User: The target is a CpaF/VirB11 family protein from Enterobacterales, possibly a single domain: GDMPRFMEKAVEYGKTIFIVGETGSGKTTYMKTLLHSIPRHLRLTTIEDNPEIRFYHHTNYVHLFYPADAGDNAIITPGRLIRANYRMNPDRMLLAEIRGQEAWDALKIVGSGHEGLMTSLHAGSPEECIEGLIDRCYENPDCRNMPFDVLLRKVLKSVDVIVSIDIHGDIRRMSDVYFKP

The starting design is a 67-residue minibinder: RKVRIFLKKKKPIALVVEFNDDDEDEENLEWKKETAEIIIDIFKEAAKDSKDSEVEYVDYDGGIYKR

Here is the predicted structure of the unmutated complex.
Amino acid sequence: GDMPRFMEKAVEYGKTIFIVGETGSGKTTYMKTLLHSIPRHLRLTTIEDNPEIRFYHHTNYVHLFYPADAGDNAIITPGRLIRANYRMNPDRMLLAEIRGQEAWDALKIVGSGHEGLMTSLHAGSPEECIEGLIDRCYENPDCRNMPFDVLLRKVLKSVDVIVSIDIHGDIRRMSDVYFKP
Amino acid sequence: RKVRIFLKKKKPIALVVEFNDDDEDEENLEWKKETAEIIIDIFKEAAKDSKDSEVEYVDYDGGIYKR
């Protein structure tokens, strides 16, 4: 139907897109299918722990690879790299996955007016994505005392599209989409 | 060709910055270099409290660049 065309336009226009699914559901694979819709002249950054995002038709990019397996002892965290993007000023930021407190850093960069964040998160539905974002934000000391309803409003304001990816047999399918009016 | 800058503290790689350096558009190449410098500065600041503050760079596979 029209859903693939809608997603292509969402990417082209710089919407904030969250791709959600269970581990092994193909979230990163789906994200990679959307890259063709990013205008070719734009400045792109990626933040990844496992090098998977590849550009075949874009040249104006910088990849940042960090070691996720270092845990709490990491010298460089994904949150620090997200904050560095204020100075780098890319047109699009591709964050391979949100796993923890960097969720707050990602929401802040969207709230500052930066367009086109595309990322993934382990969740089974758009509703679980919103809840998971809130939970990960609460891991950040900046959000420790933030009322739930305030944080919920910030999440809903920042996220434009949530796409849920399921495995059905060995075939990956879009199973649900949240659109912000 | 791809350029890879490995930011290391002794042995474990703490961060890799990767970009294509054969971009004919000078503004694009300059942005990539400025981005790499920002990340190098962040790494140096993060490594500052360690016993070994030395940063090793590799412009591409096979070489180590310090400075």

Where do they meet?

Advisor: The binder's second strand pairs with the target strand carrying His63 and Phe65. Its first helix lies across the target's Val62, Leu64, Arg87 and Met88. All structures and binding effects here come from computation, not from experiment.

User: On the binder, Val16 makes a backbone hydrogen bond with the target's Phe65, and Asn28 hydrogen-bonds to the target's Asn60. Does Val16Leu/Asn28Asp hurt binding?

Advisor: No, predicted binding is essentially unchanged, so the starting design remains the parent. Both bonds survive, and Asp28 adds a salt bridge to the target's Arg43. The binder's Trp31 loses contact with Asn60 and Tyr61, which may offset that.

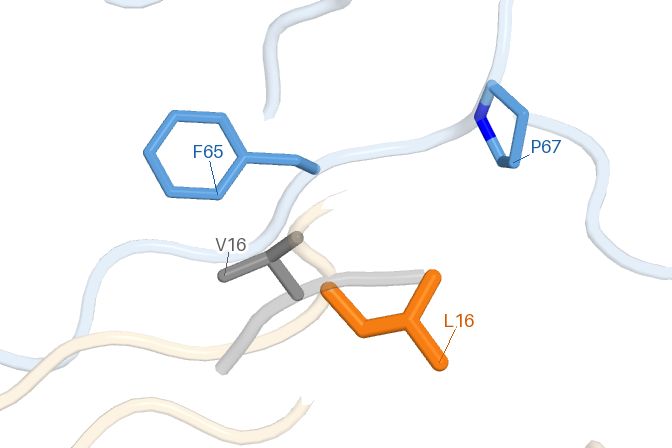
Val16Leu near Phe65 and Pro67, with the old side chain gray, the new one orange and target residues blue. Each close-up shows one of several predicted models, with close polar atoms joined by dashes; some don't hold up in repeat predictions, and the text doesn't count them.

User: Lys32 bonds to the backbone of the target's Thr59 and touches Asn60 and Val62, while Ile39 meets Leu64 and Met88. Is binding lower or higher after Val16Leu/Lys32Ile/Ile39Ala?

Advisor: Higher, by prediction, and this mutant becomes the parent. Leu16 rests against the target's Phe65, Ile32 sits on Val62, and Ala39 only grazes its old partners. The binder's Trp31 also reaches Leu44, and its Asp23 bonds to Thr59. Better nonpolar packing may explain the gain, but no substitution can be credited alone.

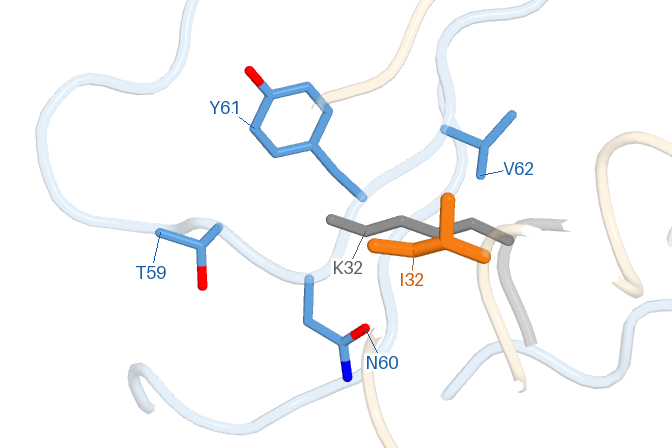
Lys32Ile beside the target's Thr59, Asn60, Tyr61 and Val62.

User: Ala14 hardly reaches the target's Pro67 and Ile76, Glu18 pairs with His63, and Ile38 lies on Arg87 and Met88. How would Ala14Tyr/Glu18Leu/Ile38Asn change the interaction?

Advisor: It is predicted to weaken it greatly. Tyr14 gains the target's Tyr66 and Pro67, and Leu18 adds Phe65, but Asn38 almost lets go of Arg87 and Met88. A short polar side chain probably covers that greasy patch poorly, though the other substitutions may share the blame.

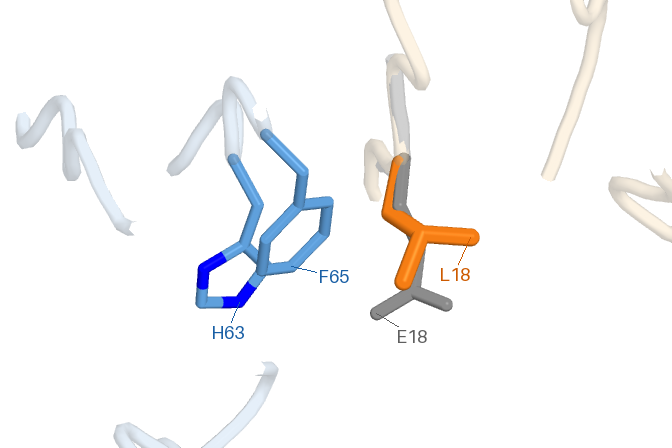
Glu18Leu beside the target's His63 and Phe65.

User: The binder's Asp41 forms a salt bridge with the target's Arg87. Would Glu18Val/Asp41Glu hurt how the binder sticks?

Advisor: No, likely no real effect, and the parent stays. Glu41 keeps the salt bridge, while Val18 keeps the backbone bond to the target's His63 and touches Phe65. Valine suits strands, and that bond needs no particular side chain.

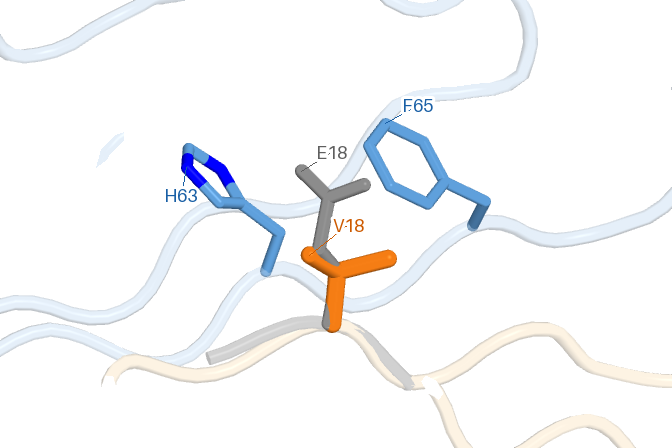
Glu18Val beside the target's His63 and Phe65.

User: Leu15 contacts the target's Ile76 and Leu81, and Val17 contacts Leu64. Does Leu15Val/Val17His hurt binding?

Advisor: Yes, the predicted loss is large. The strand slips out of register: Val15 now pairs with the target's His63, His17 pairs with Tyr61, and the binder's Leu16 loses its backbone bond to Phe65. The original nonpolar side chains probably help hold the strand in place.

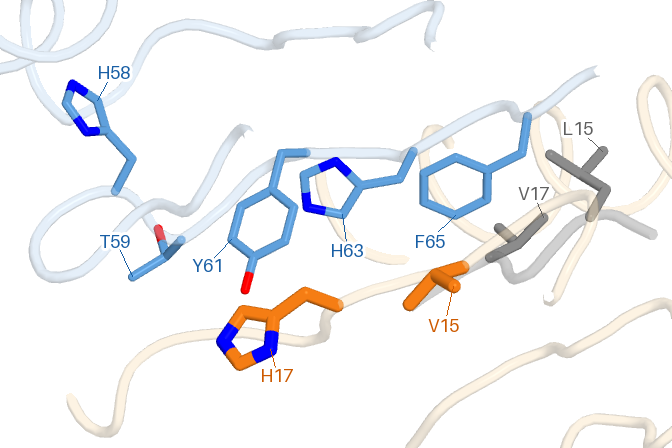
Leu15Val/Val17His near the target's Tyr61, His63 and Phe65, with the parent overlaid on the mutant's pose.

User: Leu16 pairs with the target's Phe65, and Phe19 touches Val62. Trp31 nestles among Arg43, Leu44, Thr45, Asn60, Tyr61, Val62 and Pro90, bonding to the Met88 backbone. Is binding lower or higher after Leu16Phe/Phe19Leu/Trp31Tyr?

Advisor: Much lower in the prediction, which finds no reliable placement for the binder. Tyrosine may be unable to reproduce both tryptophan's broad packing and its hydrogen bond, but that substitution is not isolated.

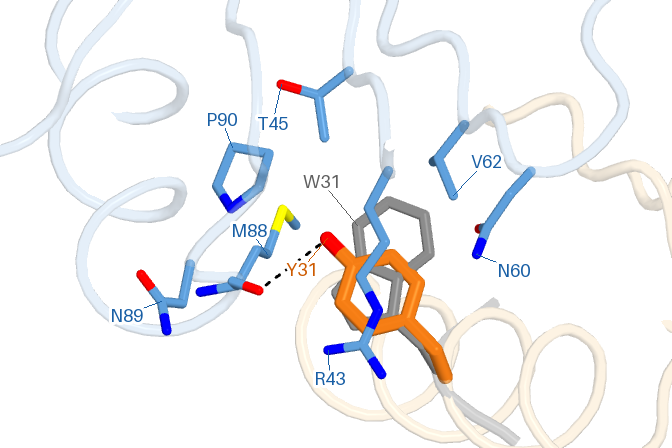
Trp31Tyr amid the target's Arg43, Thr45, Val62, Met88 and Pro90.

User: Back to Ala14, just brushing the target's Pro67 and Ile76, and Ile38, against Arg87 and Met88. How would Ala14Tyr/Ile38Ala change the interaction?

Advisor: It is expected to weaken it. Tyr14 touches the target's Pro67, while Ala38 keeps Met88 but loses Arg87. Either the bulky ring or the reduced helix packing could be responsible.

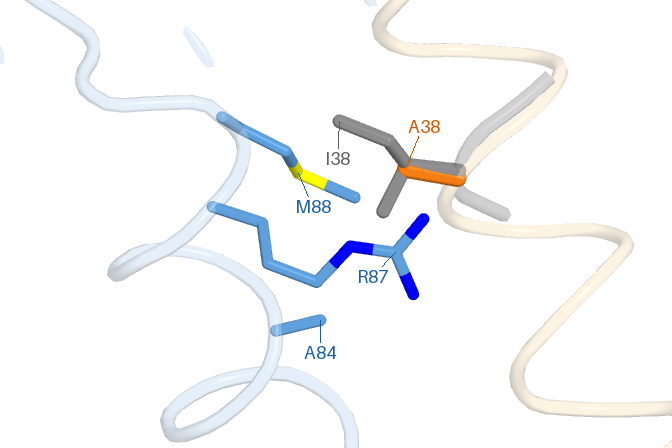
Ile38Ala near the target's Ala84, Arg87 and Met88.

User: Glu18 pairs with the target's His63, and Phe19 leans on Val62. Would Glu18Leu/Phe19Leu hurt how the binder sticks?

Advisor: Yes, it's predicted to hurt. Both leucines keep those contacts, and Leu18 adds the target's Phe65, so the contacts offer little explanation. Perhaps leucine fills the space between the binder's strand and helix less well than phenylalanine.

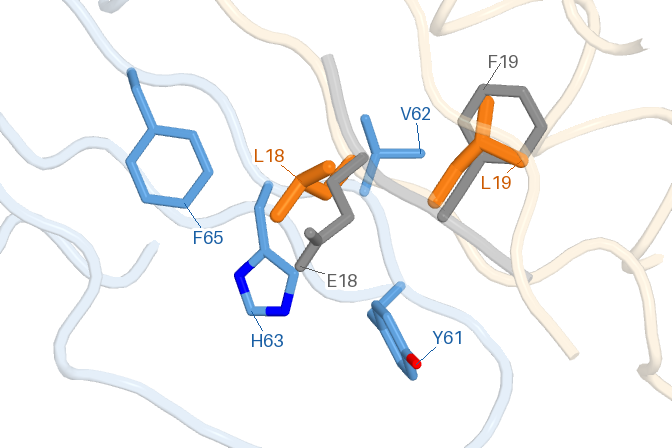
Glu18Leu/Phe19Leu beside the target's Tyr61, Val62, His63 and Phe65.

User: Ile32 touches the target's Val62, and Ile38 touches Arg87 and Met88. Does Ile32Met/Ile38Ala hurt binding?

Advisor: No, computed binding is about level, so the parent stays. Met32 spreads over the target's Asn60, Tyr61 and Val62, while Ala38 again retains only Met88. Either methionine compensates, or alanine costs little and Tyr14 caused the earlier drop.

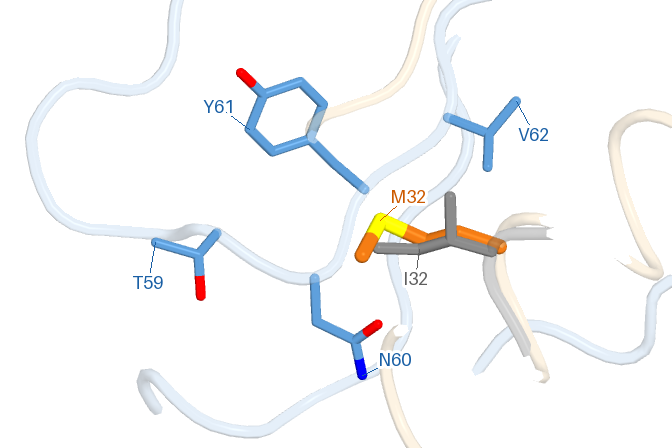
Ile32Met beside the target's Thr59, Asn60, Tyr61 and Val62.

User: Ala14 has only glancing contacts, and the binder's loop residue Asp49 has no lasting ones. Is binding lower or higher after Ala14Leu/Asp49Asn?

Advisor: Neither; it is predicted to be essentially the same, and the parent is kept. Leu14 reaches the target's Ile75, and Asn49 stays clear. Position 14 seems to accept a larger aliphatic side chain without rewarding it.

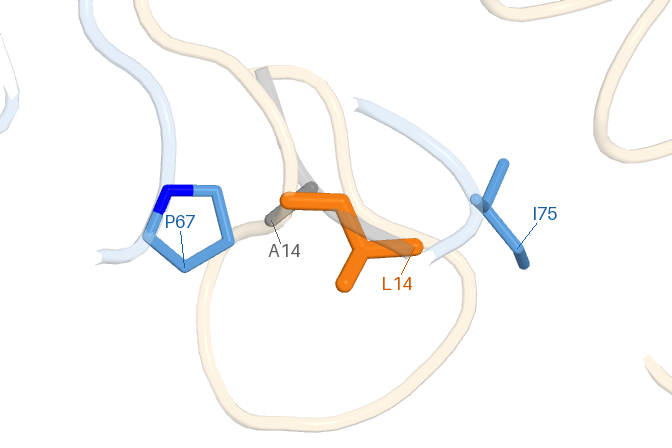
Ala14Leu near the target's Pro67 and Ile75.

User: Glu18 pairs with the target's His63, Ile38 covers Arg87 and Met88, and Ala39 sits just short of Leu64 and Met88. How would Glu18Leu/Ile38Met/Ala39Glu change the interaction?

Advisor: The prediction is a severe weakening, with no dependable bound arrangement. Glu39 would put a charge beside nonpolar target residues, a plausible cause. However, Leu18 has also appeared only in weaker mutants.

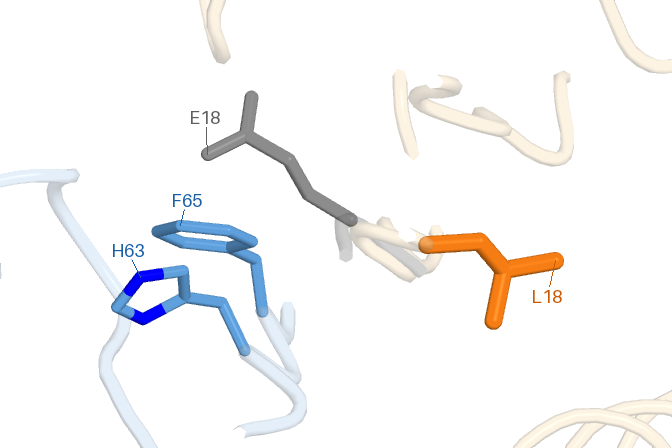
Glu18Leu beside the target's His63 and Phe65.

User: Ala14 skims the target's Pro67 and Ile76, Val17 meets Leu64, and Asp41 bridges to Arg87. Would Ala14Asn/Val17Ser/Asp41Tyr hurt how the binder sticks?

Advisor: Yes, it's predicted to hurt badly, and the binder's position becomes uncertain. Serine offers the target's Leu64 little nonpolar surface, and tyrosine cannot form the salt bridge. Both could matter, as could Asn14.

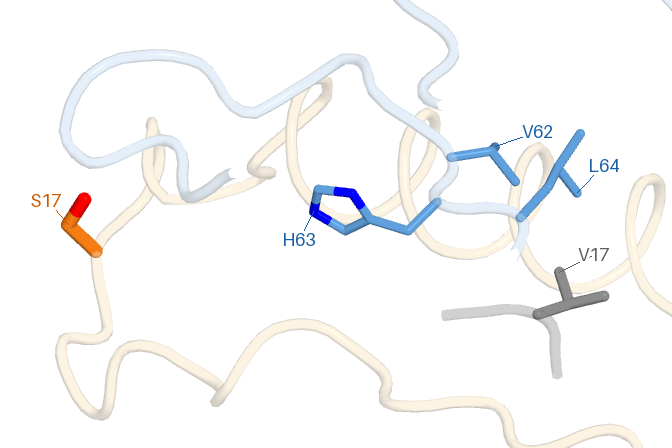
Val17Ser overlaid on the parent's pose, near the target's Val62, His63 and Leu64.

User: Lys11, in a binder loop, has no regular partner, and Ile32 rests on the target's Val62. Does Lys11Tyr/Ile32Asn hurt binding?

Advisor: Yes, predicted binding falls. Tyr11 stays off the target. Asn32 bonds to the backbone of the target's Thr59 and Tyr61 but gives up Val62, and the binder's Trp31 loses Leu44. Nonpolar cover here seems worth more than hydrogen bonds, which compete with water.

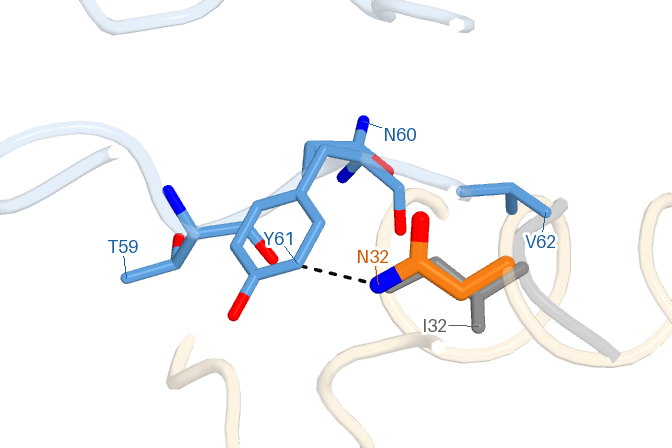
Ile32Asn beside the target's Thr59, Asn60, Tyr61 and Val62.

User: Phe19 touches the target's Val62, Asn20 bonds to Tyr61, and Phe43 touches Ile76. Is binding lower or higher after Phe19Val/Asn20Asp/Phe43Leu?

Advisor: Far lower, as modelled. Val19 and Leu43 keep their partners, but Asp20 scarcely meets the target's Tyr61, and the binder's Trp31 loses Leu44. A new salt bridge from the binder's Asp49 to Arg80 doesn't compensate. The Tyr61 bond also disappears in neutral mutants, so shrinking the phenylalanines or adding the charge seems likelier to matter.

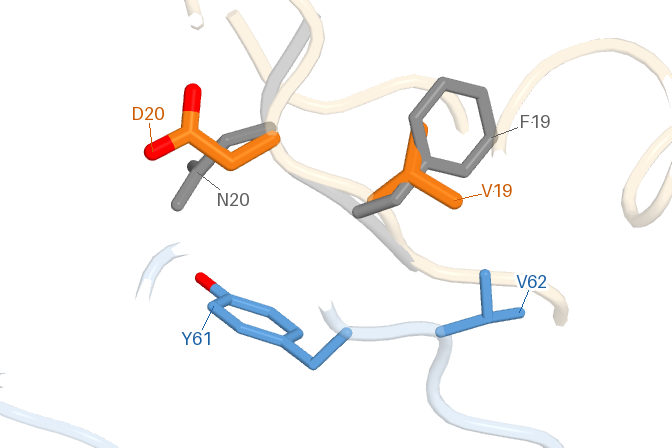
Phe19Val/Asn20Asp beside the target's Tyr61 and Val62.

User: Val3, on the binder's first strand, has no consistent target contact, and Pro12, on the second, touches the target's Ala70. How would Val3Lys/Pro12Lys change the interaction?

Advisor: It is predicted to strengthen it, making this mutant the parent. Neither lysine holds a steady contact, but the binder's Lys9 and Phe43 now meet Ile75, and its Asn20 lies against Tyr61. The effect looks indirect: replacing proline might let the strand settle better, though the contacts don't establish a cause.

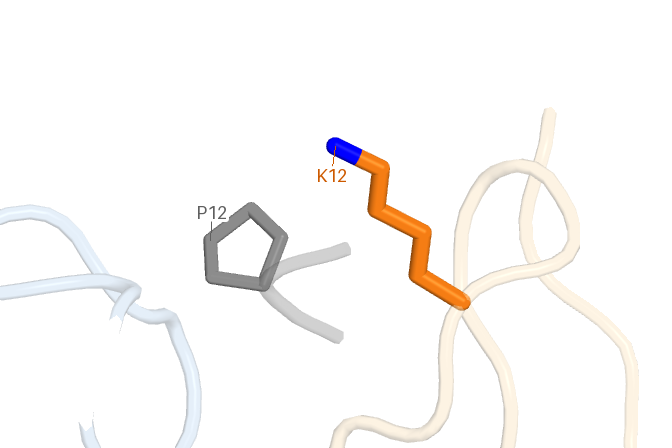
Pro12Lys with the parent overlaid on the mutant's pose and no target residue close enough to draw.

User: Which design is best overall?

Advisor: The one carrying Val3Lys/Pro12Lys/Val16Leu/Lys32Ile/Ile39Ala. Its predicted binding is far better than the starting design's, and its interface is modelled with confidence.

Its sequence is: RKKRIFLKKKKKIALLVEFNDDDEDEENLEWIKETAEIAIDIFKEAAKDSKDSEVEYVDYDGGIYKR

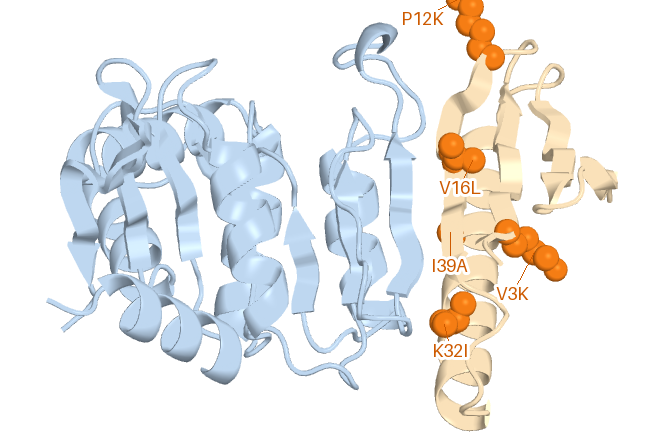
The final complex, with the target pale blue, the binder pale orange and side chains that differ from the start as orange spheres.

User: What does this target want from a binder?

Advisor: The predictions favor a strand held in register, with binder positions 16 and 18 making backbone bonds to the target's Phe65 and His63. Nonpolar side chains support it: Leu15 on the target's Ile76 and Leu81, Val17 on Leu64, and Phe19 on Val62.

On the binder's helix, they favor Trp31 in the pocket between the target's Arg43 and Pro90, isoleucine or methionine at 32 over Val62, and an acid at 41 facing Arg87. The best design also has Ile38 against Met88, a small alanine at 39, Phe43 on Ile75, and lysines at 3 and 12 without steady target contacts.

They argue against polar residues at binder positions 17, 32 and 38, a charge at 39, smaller residues at 19 or 31, and perhaps Tyr14 and Leu18. Every mutant combines substitutions, so these preferences are inferences.